# A helical minibinder for a Planktothrix DUF3102 protein

A phenylalanine near the end of a helix was the landmark of the site studied here, on a DUF3102 domain-containing protein from Planktothrix sp. The target sequence, which may represent one domain of the protein, was paired with a 64-residue minibinder of three helices.

Target sequence: AMLDNVAVAELTTASRKATSLANPFAVEGLDKDTFYGSLPPKKAGQLKDLELDTVQSVANDIKLKIKIGRNLIQAKKLLKHGEFVNWLKICFAWSEDTANNQMQLARAFENNPNIAKFKPT

Starting binder: SIPEYIFKRFMKMLKSGYPAAALESAFQYLAQLFLEGKMSSKEASKLLDKYFEIHEKYVKKLKQ

Backbone model:
Amino acid sequence: AMLDNVAVAELTTASRKATSLANPFAVEGLDKDTFYGSLPPKKAGQLKDLELDTVQSVANDIKLKIKIGRNLIQAKKLLKHGEFVNWLKICFAWSEDTANNQMQLARAFENNPNIAKFKPT
Amino acid sequence: SIPEYIFKRFMKMLKSGYPAAALESAFQYLAQLFLEGKMSSKEASKLLDKYFEIHEKYVKKLKQ
């Protein structure tokens, strides 16, 4: 009985946390349409444009993170181990640990064709 | 299955009006599964590409 109560509470908590992350206004009874509707139309329009641009920028940021990791993997193939660490320090002031994290993100998604076509600039 | 679970969570967040959080969460979770050895890079790449496609369609709808 006690374990059943804990299990139910954990499932309910996990479900609510997921919903809160997906829609932070759901817990408070507010939503996006209500928020924008409470503002002057011109200001609401400007904020909606910034929201859209920010959403697009998040997607582009993910693609750039993967691109950076791919560049580092390629650079490592061109350099000896000690040379790669020096190159990171000289060019970027990055630790090997930082570079390894970026490369691992790229390895996770090495078969993503949309990232391969992305032009950062 | 893990892919089905991730997709359902992604779509729930997207439909709740949080496309940026949906995409970032999916990206981080897939990367974590790969790093833990629980998902191949081929599967993680396929899923991320699918989520980008869905996200792009959602964003286009917002531009209406």

All structures and outcomes below were predicted by a model, and none was measured experimentally.

That phenylalanine, target F109, was surrounded at the start by side chains from binder helices 2 and 3. On one side of it, a largely nonpolar strip ran along target I66, I62, A59, V58 and V55 to L52. On the other lay a loop containing target N111, N112 and N114. Each variant was built from the current lead, initially the starting binder, and compared with it. Replacements always refer to the binder, and target residues are marked as such.

## The outer edges and the F109 patch

K12M+L62V ranked about the same as the starting binder, which remained the current lead. In helix 1, K12 had only grazed target A22, whereas methionine lay against target L21 and A22. Near the end of helix 3, valine kept the contact that leucine had made with target L52. The added nonpolar contact at the periphery brought no evident benefit.

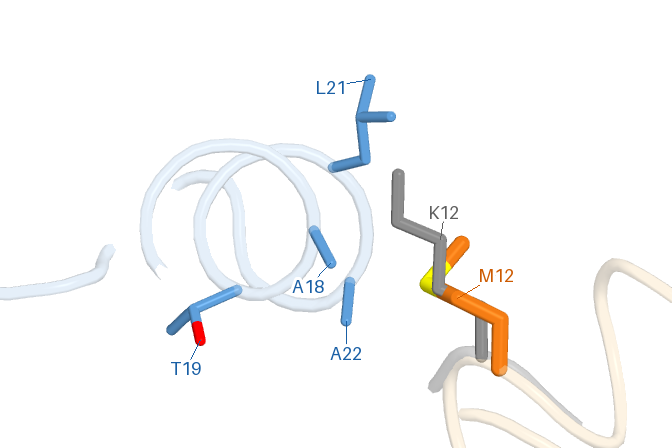
K12M near target L21 and A22, with the old side chain in gray, the new one in orange and target residues in blue. Dashes in these pictures mark polar contacts in a single prediction; the discussion ignores those that don't recur across predictions.

L35M+L48R weakened predicted binding. Methionine in helix 2 preserved the contact with target Q104. In helix 3, arginine still reached target F109, as L48 had, and added hydrogen bonds to its backbone and to target N112. However, it brought a positive charge close to target R70, and binder S45 lost its hold on target F109. Repulsion and disturbed packing may have outweighed the new bonds.

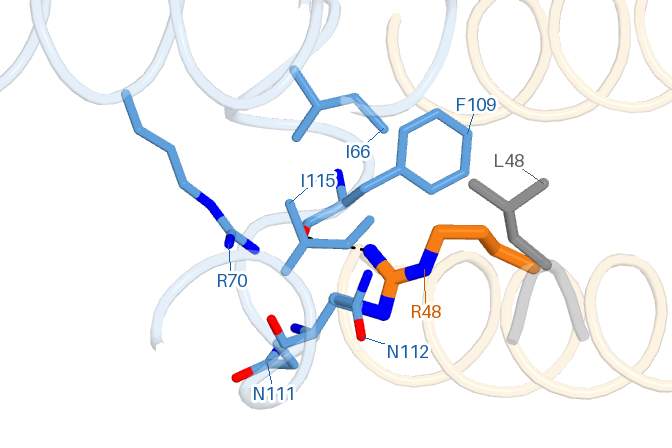
L48R among target R70, F109 and N112.

F7D+L62A ranked better and became the current lead. Position 7, in helix 1, had no lasting target contact as either residue, while the small A62 still met target L52. The binder shifted, and its H55 gained a hydrogen bond to the backbone of target V55. A shorter side chain may have let helix 3 settle differently, but the contributions of the two replacements were not separated.

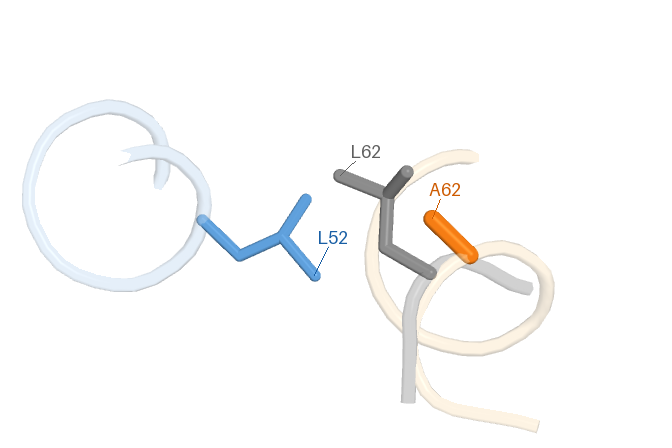
L62A beside target L52.

With Y5K+A31V+F52W, predicted binding was weaker. Position 5 in helix 1 stayed clear of the target. In helix 2, V31 added target L105 to the F109 contact made by alanine, and in helix 3, W52 met the same target residues as phenylalanine: A59, I62, K63 and I115. The binder moved and its H55 hydrogen bond disappeared, so extra bulk at positions already well packed may have been a poor fit.

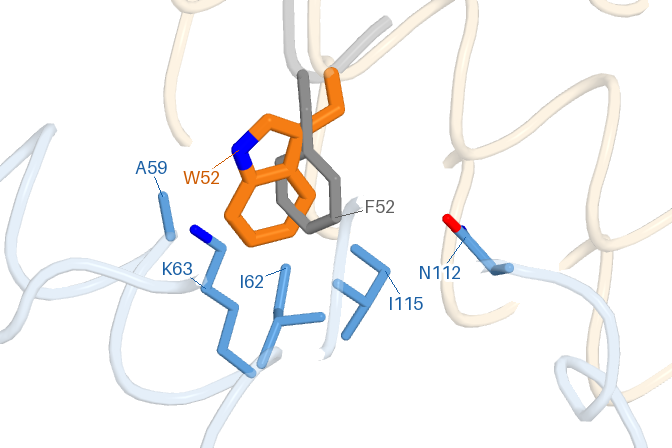
F52W against target A59, I62, K63 and I115.

## The central helices and their borders

Q28E+K42E left the ranking essentially unchanged, and the current lead was kept. Position 28 in helix 2 had no persistent target partner before or after, and position 42 in helix 3 only brushed target N111 with either charge. Added negative charge seemed to matter little at these marginal positions.

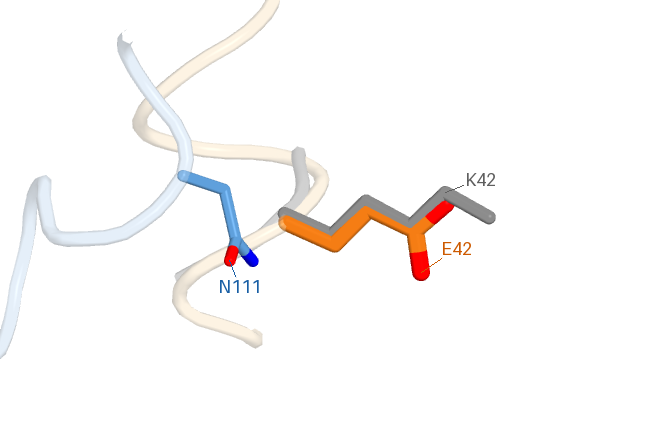
K42E near target N111.

F27I+K42T ranked worse. From the middle of helix 2, F27 had spanned target I62, I66, L105 and F109, but isoleucine reached only I62 and F109. T42 gained a hydrogen bond to target N111, while binder F52 lost target I115. The likeliest explanation was that a shorter, branched side chain could not cover the broad nonpolar surface served by the ring.

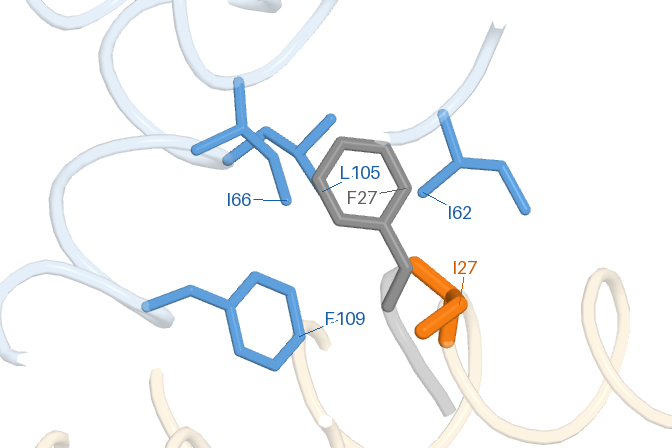
F27I facing target I62, I66, L105 and F109.

Predicted binding was also weaker for Y29M+L48S. Position 29 in helix 2 engaged the target in neither form. Serine at 48 still touched target F109 and formed a hydrogen bond to target N112, but the binder shifted and lost hydrogen bonds from S41 and S45. As with arginine, a new polar contact appeared to be a poor exchange for leucine's nonpolar surface.

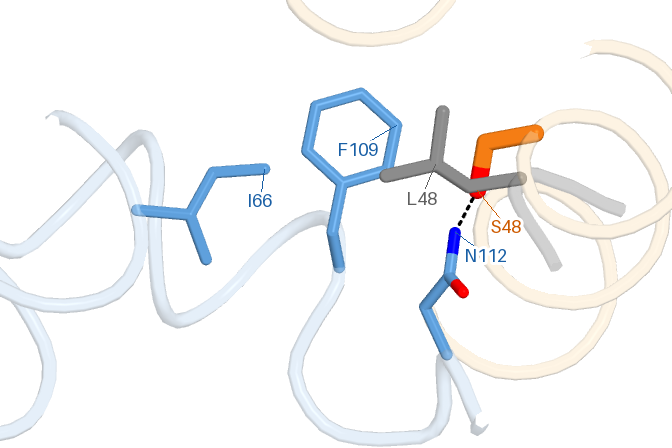
L48S beside target I66, F109 and N112.

E24A+K42Q made no appreciable difference to predicted binding and was not adopted. E24 in helix 2 had skimmed target V58, I62 and K65, and alanine still skimmed V58 and I62. Q42 stayed at the fringe of target N111. The glutamate's proximity to target K65 was apparently worth little.

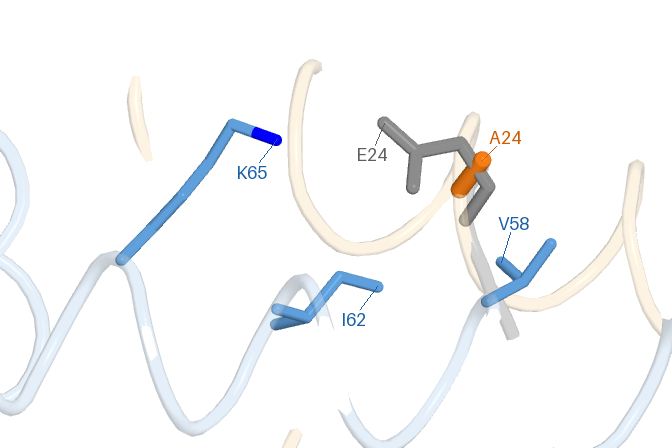
E24A near target V58, I62 and K65.

K42R+S45Y+H55A, all in helix 3, ranked far worse. The variant could not be placed reliably on the target, so its contacts were unknown. Previously, K42 had been marginal, H55 had touched and hydrogen-bonded to target V55, and S45 had fitted against target F109, N111 and N112 with hydrogen bonds to the backbone. Tyrosine may have been too large for that space, although it was not tested alone.

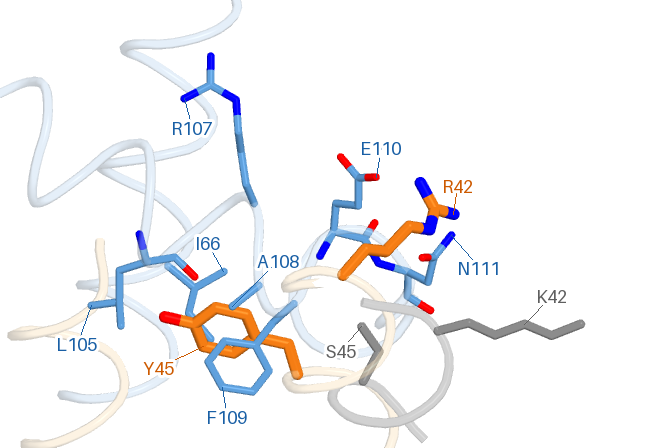
S45Y and K42R laid onto the earlier design's pose, near target A108, F109, E110 and N111.

## The binder loop and the flanks of F109

The ranking of Y18W+Y29L was similar to that of the current lead, which stayed in place. In the loop before helix 2, Y18 had lightly touched target L30, whereas tryptophan rested on target F25. Position 29 again had no target partner. The new aromatic contact came with a shift that cost binder S45 its hydrogen bond to the target F109 backbone, and the effects may have cancelled.

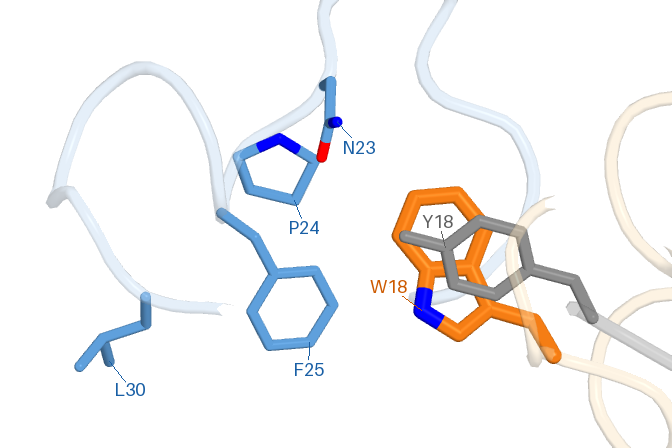
Y18W near target N23, F25 and L30.

R9F+F34L+L35S gave much weaker predicted binding. Position 9 in helix 1 remained away from the target. In helix 2, L34 met target A108 and F109 where phenylalanine had met R107 and A108, and S35 gave up leucine's contact with target Q104. The binder moved, losing contacts from S41, A44 and S45 around target F109 and N111. That wider disruption may explain the decline, but it could not be assigned to one replacement.

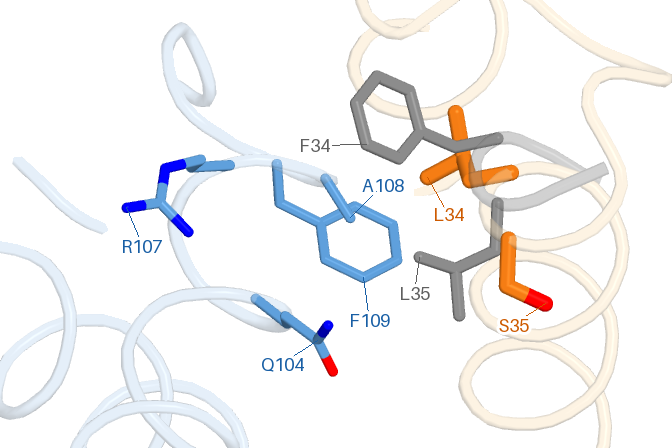
F34L and L35S opposite target Q104, R107, A108 and F109.

Y29W+F34G+S41A ranked about level with the current lead and was not carried forward. W29 found no target partner, and G34 lost the ring's contacts with target R107 and A108. In helix 3, S41 had hydrogen-bonded to target N111 and the nearby backbone, whereas alanine lay against target F109. Binder S45 and D49 formed new hydrogen bonds to target E110 and N112, respectively, perhaps compensating. The F34 ring was thus dispensable in this combination.

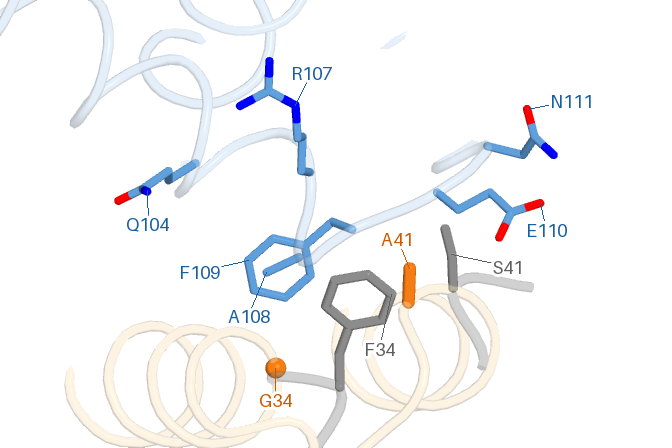
S41A and F34G near target R107, A108, F109 and N111.

A20H+L48F ranked far worse, and the model found no dependable binding arrangement for it. A20, early in helix 2, had sat against target V55 and V58, and L48 against target F109. Both replacements put rings into occupied parts of the interface, so crowding at either position was plausible.

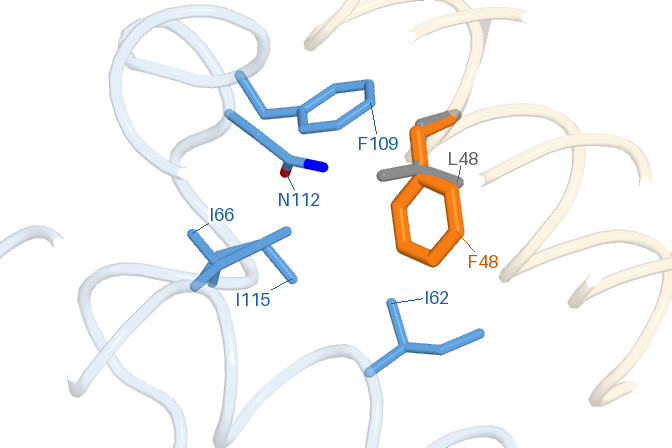
L48F laid onto the earlier design's pose, among target I62, I66, F109 and I115.

## The asparagine-rich loop and the V55 patch

L35K+D49L strengthened predicted binding, and this variant became the current lead. K35 kept only a glancing contact with target Q104. In helix 3, D49 had touched target N112 and hydrogen-bonded to N114, whereas leucine packed against target I115. The binder shifted, bringing its Y18 against target N23 with a hydrogen bond. Either the new nonpolar contact or a more water-compatible residue at the edge could have helped.

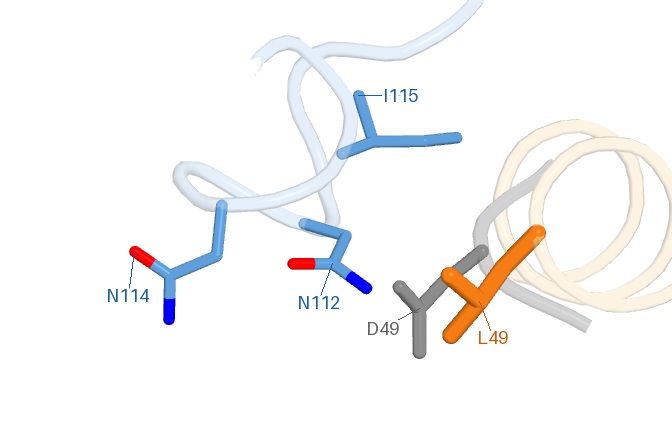
D49L beside target N112, N114 and I115.

S25G+V59I+K63R produced no clear change in predicted binding and was set aside. Position 25 in helix 2 had no regular target contact. Late in helix 3, isoleucine packed against target V55 and Q56, which V59 had only approached, while R63 remained loosely associated with target L52 and came near target D53 and Q56. The fuller contact at 59 yielded no visible gain here.

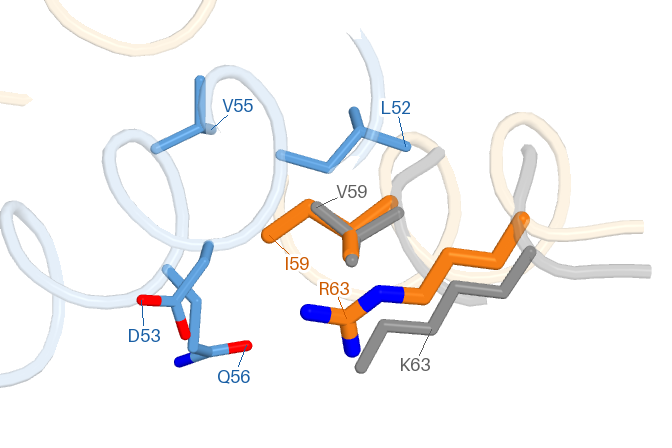
V59I and K63R near target L52, D53, V55 and Q56.

L49D+V59I likewise ranked about the same, leaving the current lead unchanged. The restored aspartate gave up target I115 for N112, P113 and N114, regaining the hydrogen bond to N114, and I59 again met target V55 and Q56. Position 49 therefore seemed to accept either polar or nonpolar contacts. This hinted that L35K had contributed to the earlier gain, though the presence of V59I left that uncertain.

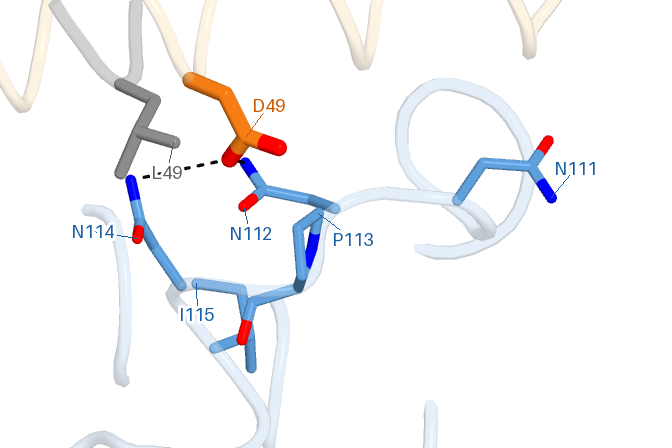
L49D beside target N112, P113, N114 and I115.

L49D+H55I+V59I ranked better and took over as the current lead. D49 again exchanged target I115 for a hydrogen bond to N114, and I59 lay against target V55 and Q56. Only H55I distinguished this variant from the previous one, which tied the gain to that replacement in this background. Yet isoleucine lost histidine's hydrogen bond to the target V55 backbone and scarcely touched that residue. An aliphatic side chain may have suited the nonpolar surroundings, but the direct contacts did not explain the improvement.

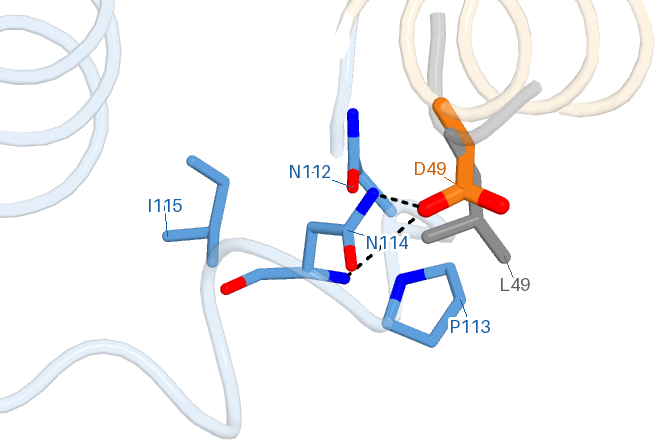
L49D near target P113, N114 and I115.

## The nonpolar strip around A59 and I62

Predicted binding was far weaker with L23A+I55L+A62F. In helix 2, L23 had covered target A59 and I62, while alanine lost A59 and hardly reached I62. L55 made fuller contact with target V55 than isoleucine had, and F62 met target L52 as alanine had. A gap at position 23 was a plausible cause, though the changes in helix 3 may also have contributed.

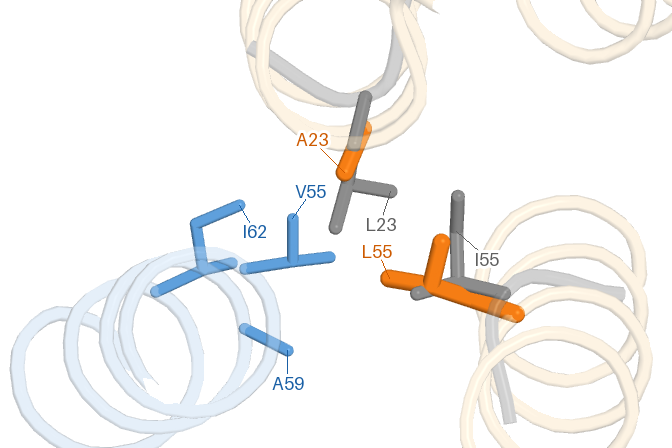
L23A and I55L opposite target V55, A59 and I62.

L23I+F34L+E53L also ranked far worse. I23 kept target I62 but lost A59, and L34 kept target A108 but lost R107. In helix 3, L53 dropped glutamate's faint contact with target N114. Binder A31 also parted from target F109, and binder S41 lost its hydrogen bond to target N111. Both replacements tried at 23 had forfeited target A59, suggesting that leucine's shape mattered, although F34L had also appeared in another variant that ranked far worse.

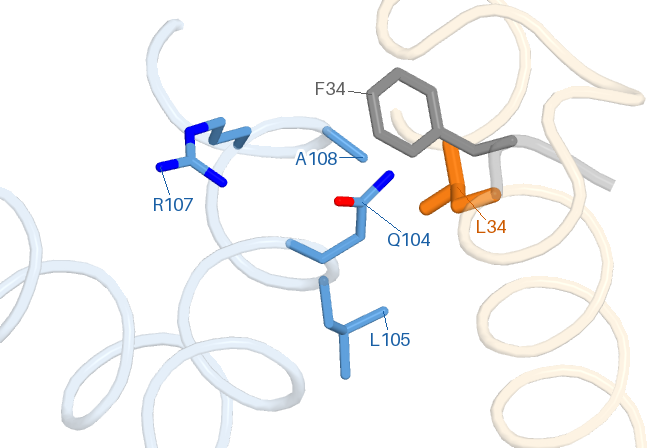
F34L near target Q104, R107 and A108.

## What the site favors

The best design was the lead established by L49D+H55I+V59I. It ranked far better than the starting binder, and its interface was predicted with confidence. Because position 49 had returned to aspartate, the net change was F7D+L35K+H55I+V59I+L62A.

Final binder: SIPEYIDKRFMKMLKSGYPAAALESAFQYLAQLFKEGKMSSKEASKLLDKYFEIIEKYIKKAKQ

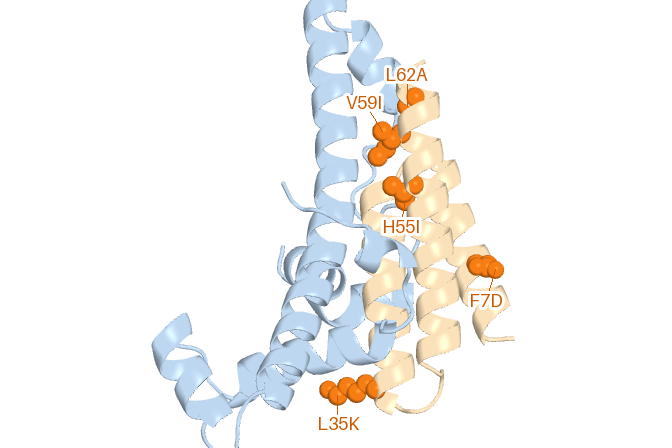
The final complex, with the target in pale blue, the binder in pale orange and side chains that differ from the start as orange spheres.

The predictions favored keeping the nonpolar core intact: binder L23 on target A59 and I62, F27 across target I62, I66, L105 and F109, L48 on target F109, and F52 on target A59, I62, K63 and I115. Binder L30, A31 and A44 completed the enclosure of target F109. Small residues were retained at 20, against target V58, and at 45, where serine hydrogen-bonded to the target loop. Toward target V55 and L52, the favored combination was isoleucine at 55 and 59 with alanine at 62. There was more latitude at the margins, where 49 accepted aspartate or leucine, 35 accepted lysine, and 24, 28, 29 and 42 tolerated other residues.

Most replacements were tested in combination, so the cautions are inferences. The predictions argued against shortening or reshaping L23 and F27, enlarging positions 20, 31, 45 and 52, and putting a polar, positively charged or aromatic side chain at 48, close to target F109 and R70. Added hydrogen bonds did not rescue variants that altered this core.